Side-chain swaps in a minibinder against a DUF86 protein

The starting design was a 68-residue minibinder that laid its first and fourth helices against a helical face of the target, a DUF86 domain-containing protein from Actinomycetes. All structures and binding effects described here were computed, and none was measured.

Target sequence: MQRELLLIREMIDAATRIREVVGDLDADSLRADTLRLDSVLWNFTVLGEAASQIPDEVKERHPSVGWAQPTRLRNRIVRGYWSADVDILHAAAARDLPKLIDQLSAVLATYETGCGF

Starting design: SRRRRREAMIRLFIRWARRVAAEEGLAARVTALIEAGRDEEAARYLLARVTNPDDRSEVRKGIRLLRQ

Predicted starting complex, target first:
């Protein structure tokens, strides 16, 4: 389905942008850089919204992908709890997003073969 | 709720956009439009004038959100 591919691409784009914005900053430097922190927060909400729209059957087909974490993090951000959680945002960007990008890229590759497996 | 989530996402986008506008020397016009409740118009004004292509891409994402 073309919509699920668009959602997966949107997730990759947002995750990649977060990685680029964080770059080599540590958590304290990110906390102090309000322009970059705002971009990171915004893109985490984009990522989590796209993840929440992925159909359950797609998630069941690719259970190794961490579908739920981005949505949970988006929920913390929109509730306003993120100000105490910059260390969590930084760790997610540094440790979890590279894995998520790789996992999602592998899913896209199955659609290029026409299998969707 | 979906409406509350969308409103929070819009606030985050607008906050980011105001910072980019300030960095680009566009704060006066962008702020005036935002304070008048003309968020999409502020975003389009910024899109036409921001020079960094990554920032331009981000503004386009925000415009799509505002149009929903």
């Amino acid at each position: 389905m073309q919509r699920e591919l668009l959602l997966i691409r949107e997730m990759i784009d947002a995750a990649t942008r977060i990685r680029e914005v964080v770059g080599d900053l540590d958590a304290d430097s990110l906390r102090a850089d309000t322009l970059r922190l705002d971009s990171v927060l915004w893109n985490f909400t984009v990522l989590g919204e796209a993840a929440s729209q992925i159909p359950d059957e797609v998630k069941e087909r690719h259970p190794s992908v961490g579908w739920a974490q981005p949505t949970r993090l988006r929920n913390r951000i929109v509730r306003g709890y993120w100000s105490a959680d910059v260390d969590i945002l930084h760790a997610a960007a540094a440790r979890d997003l590279p894995k998520l990008i790789d996992q999602l890229s592998a899913v896209l590759a199955t659609y290029e073969t026409g299998c969707g497996f | 709720s979906r409406r509350r989530r969308r409103e929070a996402m819009i606030r985050l986008f607008i906050r980011w956009a105001r910072r980019v506008a300030a960095e680009e020397g566009l704060a006066a016009r962008v702020t005036a439009l935002i304070e008048a409740g003309r968020d999409e118009e502020a975003a389009r004004y910024l899109l036409a004038r921001v020079t960094n292509p990554d920032d331009r891409s981000e503004v386009r994402k925000g415009i799509r959100l505002l149009r929903q």

On the binder's first helix, M9, L12 and F13 gathered around the target's W42, as did L65 from the fourth. Farther along, binder W16 lay against target D38 and S39, while R15 and R19 formed salt bridges with that same aspartate. The fourth helix presented D54, D55 and E58 to the target's R17, with E58 also hydrogen-bonding to target N43.

(1) The first design swapped M to E at position 9, R to K at 15 and W to R at 16, and it ranked far worse than the start. Methionine had covered target W42, T45, V46 and E49, while the arginine and tryptophan had met target D38. No reliable bound arrangement emerged. Replacing two hydrophobic side chains with charged ones was a plausible cause, though the swaps could not be separated.

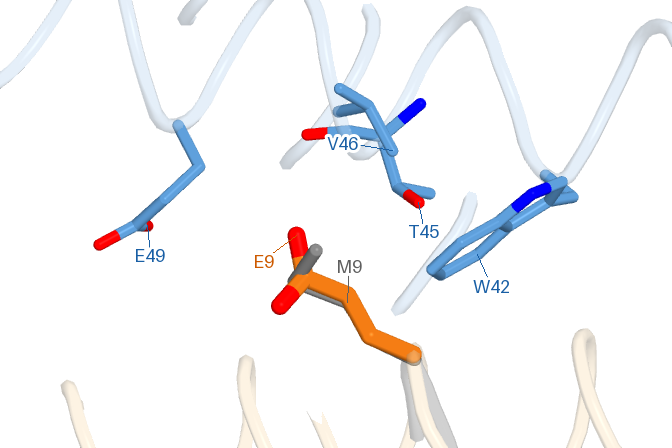
M to E at position 9, overlaid on the earlier pose near target W42, T45, V46 and E49, with the old side chain gray, the new one orange and target residues blue. Only one of the repeated predictions is pictured each time, with dashes for its possible hydrogen bonds; the text follows the consensus of the predictions, so the two can differ.

(2) Swapping D to E at position 54 left predicted binding about the same. The longer side chain still touched target R17 but lost both the salt bridge to it and an unfavorable closeness to target E20, effects that may have cancelled. Binder L12 also lost touch with target L41. The start remained the running best.

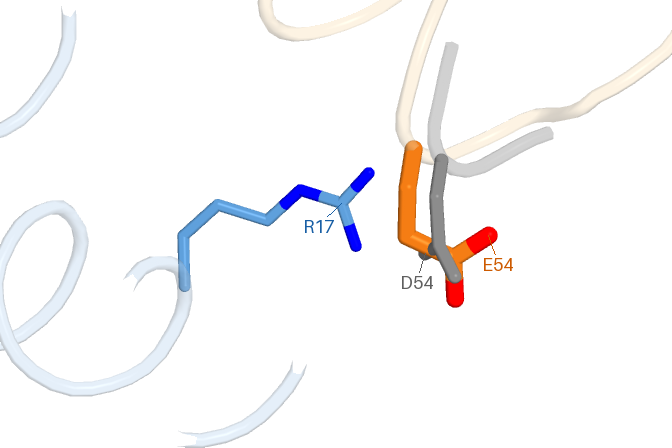
D to E at position 54, beside target R17.

(3) With R to A at position 4 and D to Y at 55, the modelled interaction became far stronger. Position 4 had no lasting target contact in either form. Position 55, on the fourth helix, gave up its salt bridge to target R17 and only grazed R17 and L35, while binder R64 gained a salt bridge to target E10. That new pair may have helped, but neither swap could be credited alone. Both were carried into the new running best.

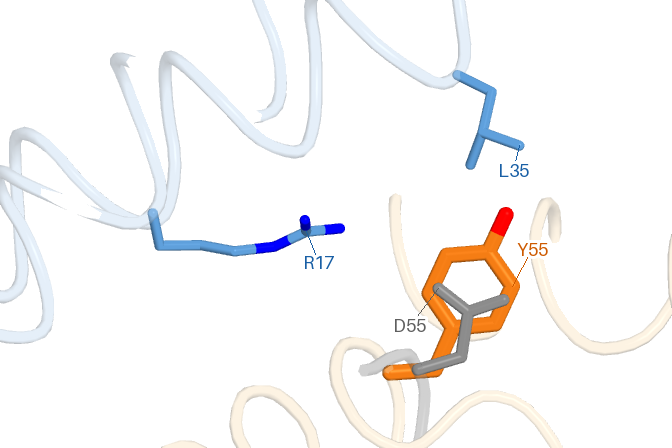
D to Y at position 55, with target R17 and L35.

(4) A design combining F to M at position 13, W to F at 16 and E to Q at 58 was predicted to bind far more weakly. Methionine still met target W42, and phenylalanine kept target D38 and S39 while adding L35. Glutamine preserved the hydrogen bonds that E58 now made to target S39 and N43 but, being neutral, lost the salt bridge to R17. The missing charge or the smaller hydrophobic side chains could have been responsible.

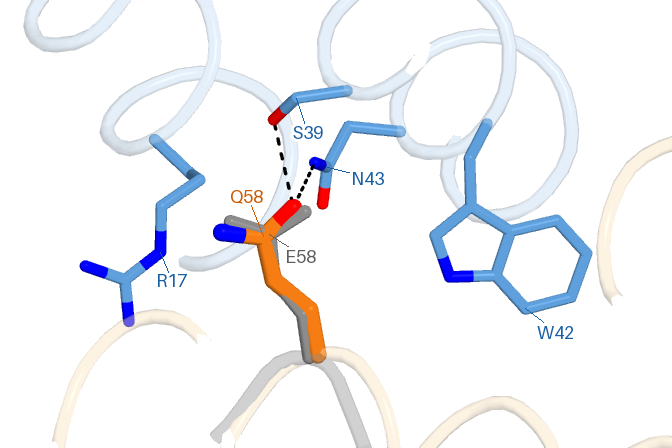
E to Q at position 58, among target R17, S39, W42 and N43.

(5) The single swap of D to V at position 39 ranked far worse. Neither residue at this third-helix position held a contact with the target. Elsewhere, binder R15 reached target W82 and L12 left target L41, shifts that did not explain so large a loss. Valine, a poor helix former, may have disturbed the binder's own fold.

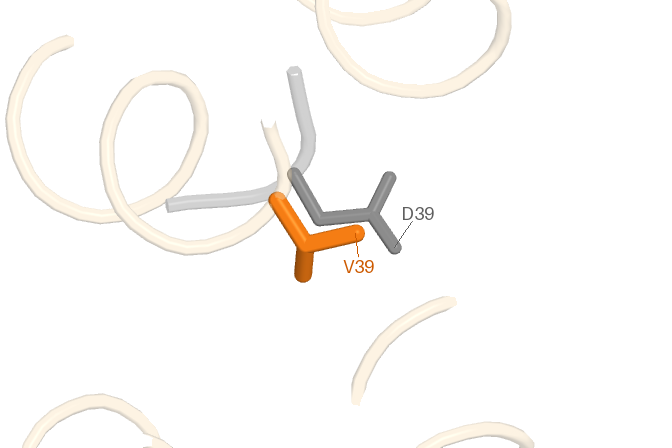
D to V at position 39, with no target residue near enough to be drawn.

(6) Changing L to Y at position 12 gave a design predicted to bind more tightly. Leucine had rested on target L41. Tyrosine kept that contact, extended to target I77 and W82, and hydrogen-bonded to W82 and the backbone of I77. Its ring and hydroxyl apparently suited a hydrophobic patch with polar partners at the edge. This design became the running best.

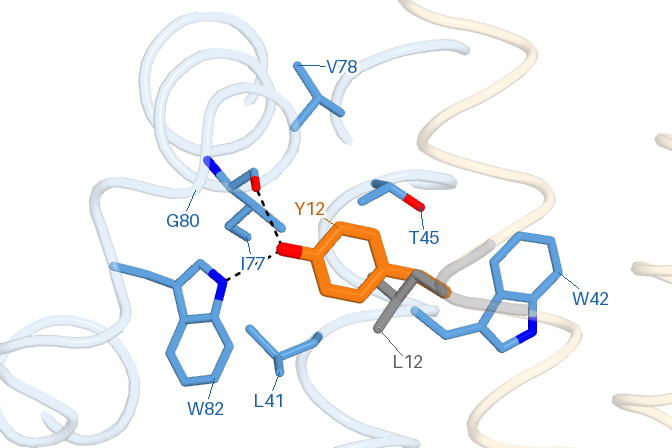
L to Y at position 12, with target L41, W42, T45, I77, V78, G80 and W82.

(7) The modelled interaction weakened greatly when K was swapped to M at position 61. Lysine, on the fourth helix, had hydrogen-bonded to target N43, whereas methionine lay against target V46. A nonpolar contact seemed a poor substitute for a charged, hydrogen-bonding tip.

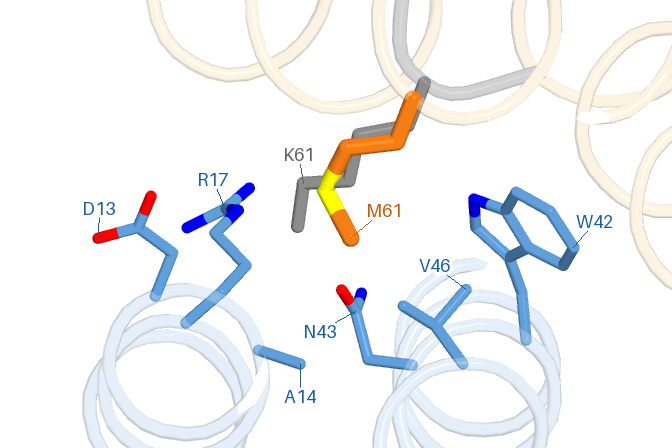
K to M at position 61, with target D13, A14, R17, W42, N43 and V46.

(8) Next came F to L at position 13, which ranked far worse. Phenylalanine had packed against target W42, and with leucine the complex could not be placed with confidence. Because leucine is also hydrophobic, the loss suggested that the size or flat face of the ring mattered.

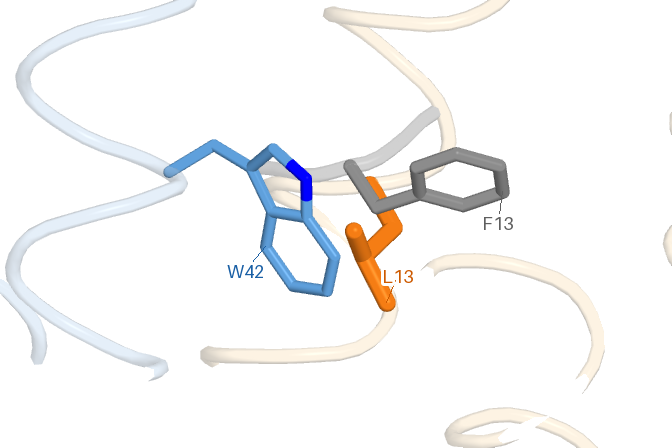
F to L at position 13, overlaid on the earlier pose beside target W42.

(9) Swapping F to Y at position 13 produced a design predicted to bind far more weakly. Tyrosine still lay against target W42, so the contacts offered no explanation. Its added hydroxyl may have been hard to accommodate in a close, nonpolar fit.

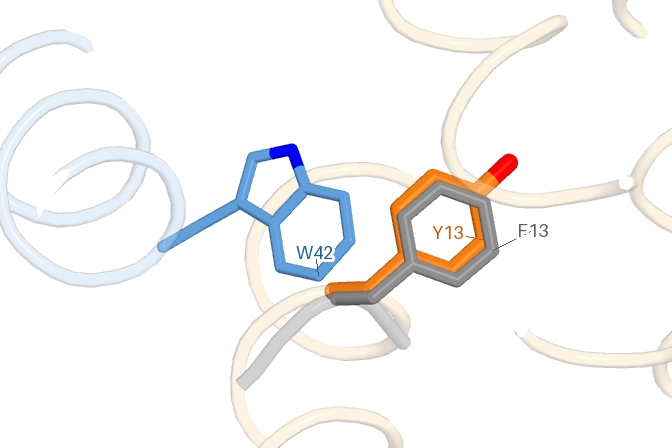
F to Y at position 13, beside target W42.

(10) Together, R to Q at position 15, W to N at 16 and E to Q at 58 made the modelled interaction far weaker, and no dependable pose remained. The swaps removed the charges that had paired with target D38 and R17, along with the large ring over target D38 and S39. Neutral amides can hydrogen-bond but can replace neither a salt bridge nor a broad aromatic surface.

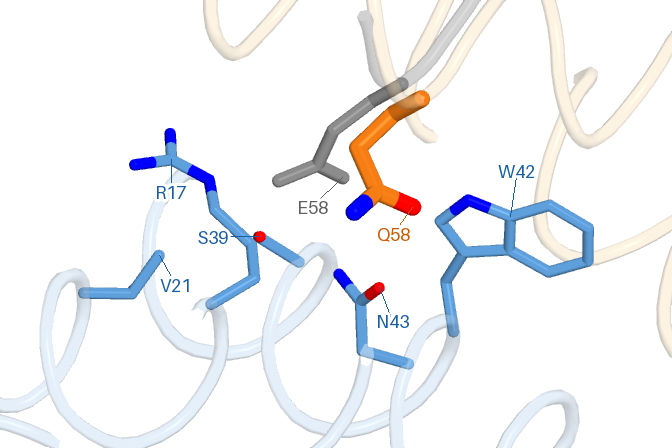
E to Q at position 58, overlaid on the earlier pose with target R17, V21, S39, W42 and N43.

(11) The design with K to R at position 61 ranked worse. Arginine retained the hydrogen bond to target N43 and added contacts with target D13, W42 and V46. It cost less than methionine had, which suggested that positive charge was useful here but that the bulkier tip fitted less well than lysine's.

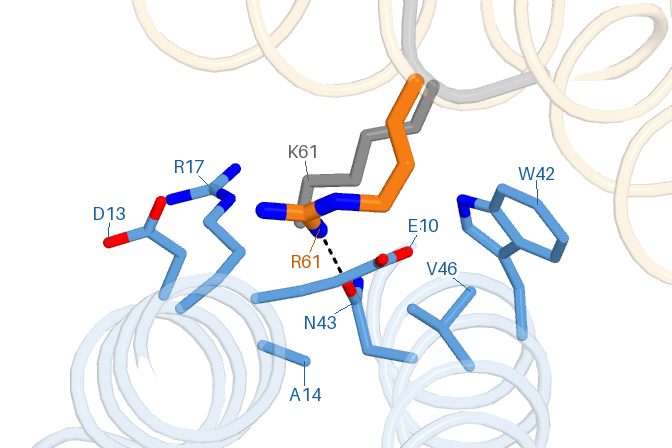
K to R at position 61, with target E10, D13, A14, R17, W42, N43 and V46.

(12) Predicted binding fell steeply with Y to D at position 12, W to D at 16 and G to F at 62. The aromatic residues had covered target L41, I77 and W82 and target D38 and S39, respectively, while glycine had just brushed target W42. The new design found no convincing pose. Aspartate at 16 may have repelled target D38, and phenylalanine may have crowded W42, but the effects were not separable.

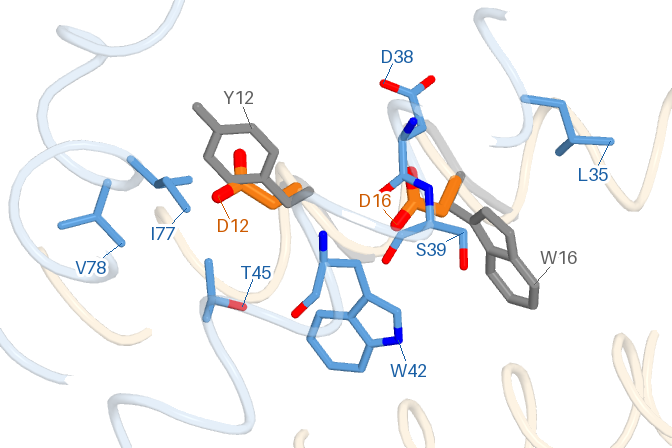
Y to D at position 12 and W to D at 16, overlaid on the earlier pose with target L35, D38, S39, W42, T45, I77 and V78.

(13) Pairing F to L at position 13 with E to Y at 58 ranked far worse. The binder gave up its ring against target W42 and its carboxylate among target R17, S39 and N43, and its placement became uncertain. Since the leucine swap alone had been very costly, little could be learned about the tyrosine.

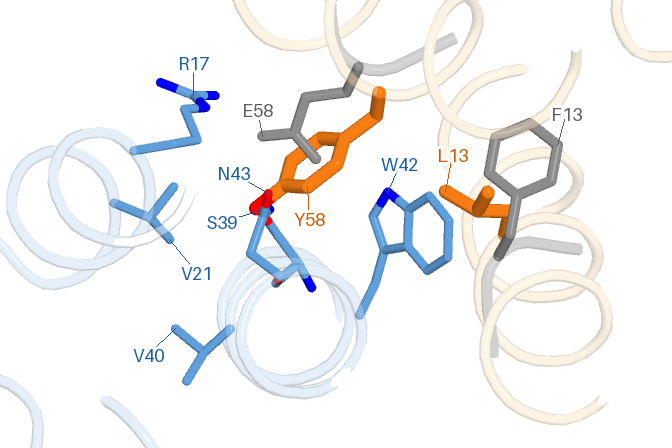
E to Y at position 58 and F to L at 13, overlaid on the earlier pose with target R17, V21, S39, V40, W42 and N43.

(14) With F to V at position 13, the design was predicted to bind far more weakly and had no trustworthy pose. Short, branched valine probably could not cover target W42 as phenylalanine had. Together with leucine and tyrosine, it pointed to a requirement for a ring without a polar tip.

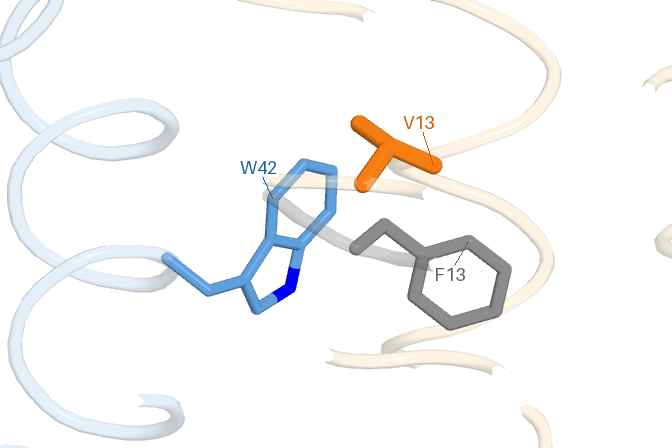
F to V at position 13, with target W42.

(15) Swapping R to K at position 5, M to I at 9 and R to H at 19 greatly weakened the modelled interaction. In the running best, R5 paired with target E49 despite lying near the like-charged R74, M9 touched target W42, T45 and E49, and R19 met target T34, L35 and D38. No secure pose survived. Histidine, shorter and mostly neutral, was unlikely to sustain the D38 salt bridge, though either other swap could have contributed.

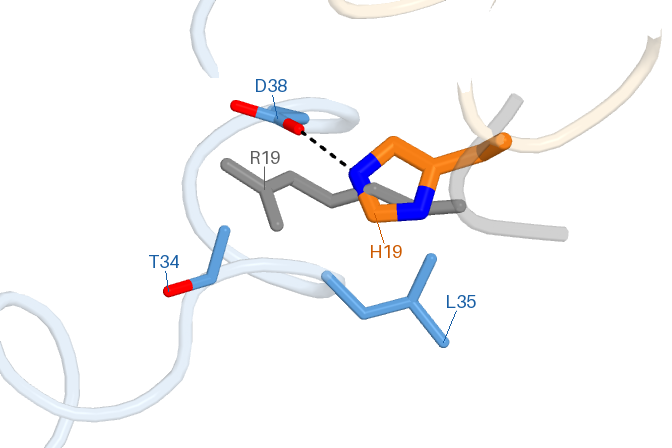
R to H at position 19, with target T34, L35 and D38.

(16) A design carrying Y to R at position 12, W to Y at 16 and K to N at 61 ranked far worse. It put a charge at the hydrophobic patch by target L41, a smaller ring over target D38 and S39, and a shorter, neutral residue near target N43. Without a reliable pose, the loss could not be assigned among them.

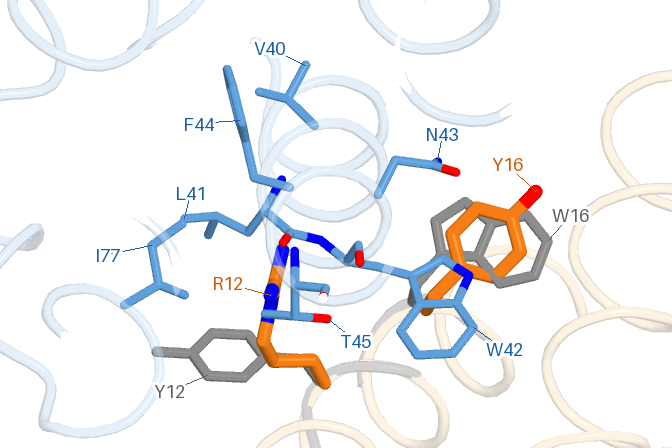
Y to R at position 12 and W to Y at 16, overlaid on the earlier pose with target V40, L41, W42, N43, F44, T45 and I77.

(17) On its own, E to M at position 58 made the modelled interaction far weaker and left the binder's placement unresolved. Methionine has a similar reach but could reproduce neither the salt bridge to target R17 nor the hydrogen bonds to target S39 and N43. The carboxylate therefore appeared important, consistent with the designs that had carried glutamine or tyrosine here.

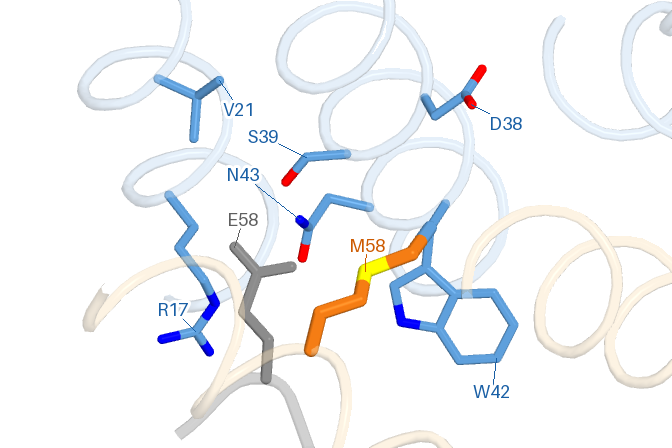
E to M at position 58, with target R17, V21, D38, S39, W42 and N43.

(18) Combining Y to L at position 12, L to V at 47 and T to S at 51 gave a design predicted to bind more tightly. The restored leucine lay on target L41 and T45, giving up tyrosine's contacts with I77 and W82. Position 47, in the third helix, and position 51, in a loop, had no persistent target contacts before or after. Binder W16 and E23 gained contact with target L35. Binder E58 gained a backbone hydrogen bond with target W42 but packed less against R17, and K61 lost its bond to target N43. Since tyrosine had earlier outranked leucine, the other swaps may have helped by adjusting the binder's seating. All three were kept in the running best.

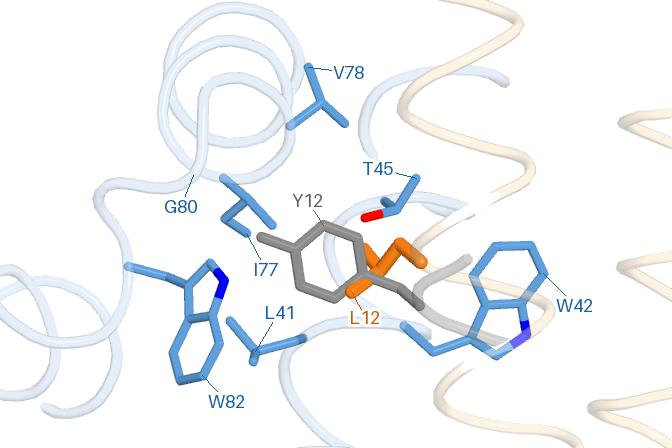
Y to L at position 12, with target L41, W42, T45, I77, V78, G80 and W82.

(19) After a swap of L to K at position 12, the design ranked far worse. Leucine had fitted against target L41 and T45, whereas lysine yielded no credible pose. Burying a charge there was probably costly, in keeping with the designs that had included aspartate or arginine at this position.

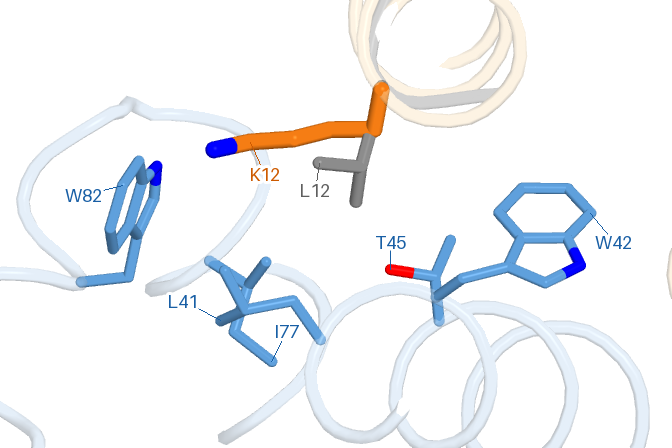
L to K at position 12, overlaid on the earlier pose with target L41, W42, T45, I77 and W82.

The best design overall was design 18, which ranked far better than the start and had a confidently predicted interface. It differed from the start by R to A at position 4, L to V at 47, T to S at 51 and D to Y at 55.

Final design: SRRARREAMIRLFIRWARRVAAEEGLAARVTALIEAGRDEEAARYLVARVSNPDYRSEVRKGIRLLRQ

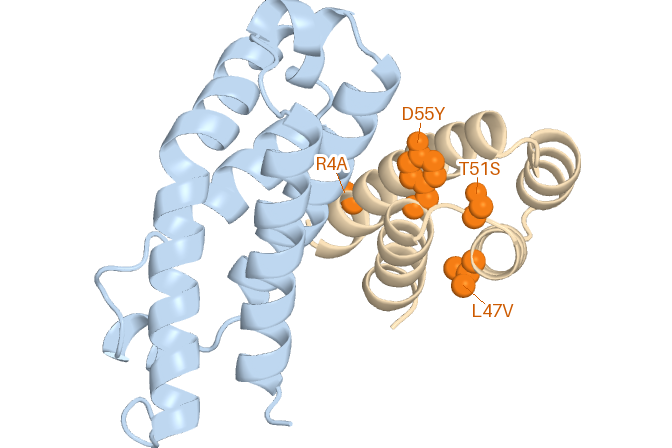
The whole final complex, with the target pale blue, the binder pale orange and the side chains that differ from the start as orange spheres.

For this target, the predictions favored a hydrophobic center flanked by complementary charges. On the binder's first helix, they favored phenylalanine at 13 against target W42 and an uncharged leucine or tyrosine at 12 against target L41. They also supported keeping M9 by target T45 and E49, W16 over target L35, D38, S39 and W42, and R15 and R19 paired with target D38, although these were changed only in combinations. On the fourth helix, they favored glutamate at 58 for target R17 and N43 and lysine at 61 near target V46. Either acidic residue served at 54, and the binder's R64 salt bridge to target E10 accompanied the largest gain. The changes to avoid were a charge at 12, a smaller aliphatic or hydroxyl-bearing residue at 13, loss of the carboxylate at 58, and methionine or arginine at 61. Positions away from the interface also needed care, since valine at binder position 39 greatly weakened predicted binding without steadily touching the target.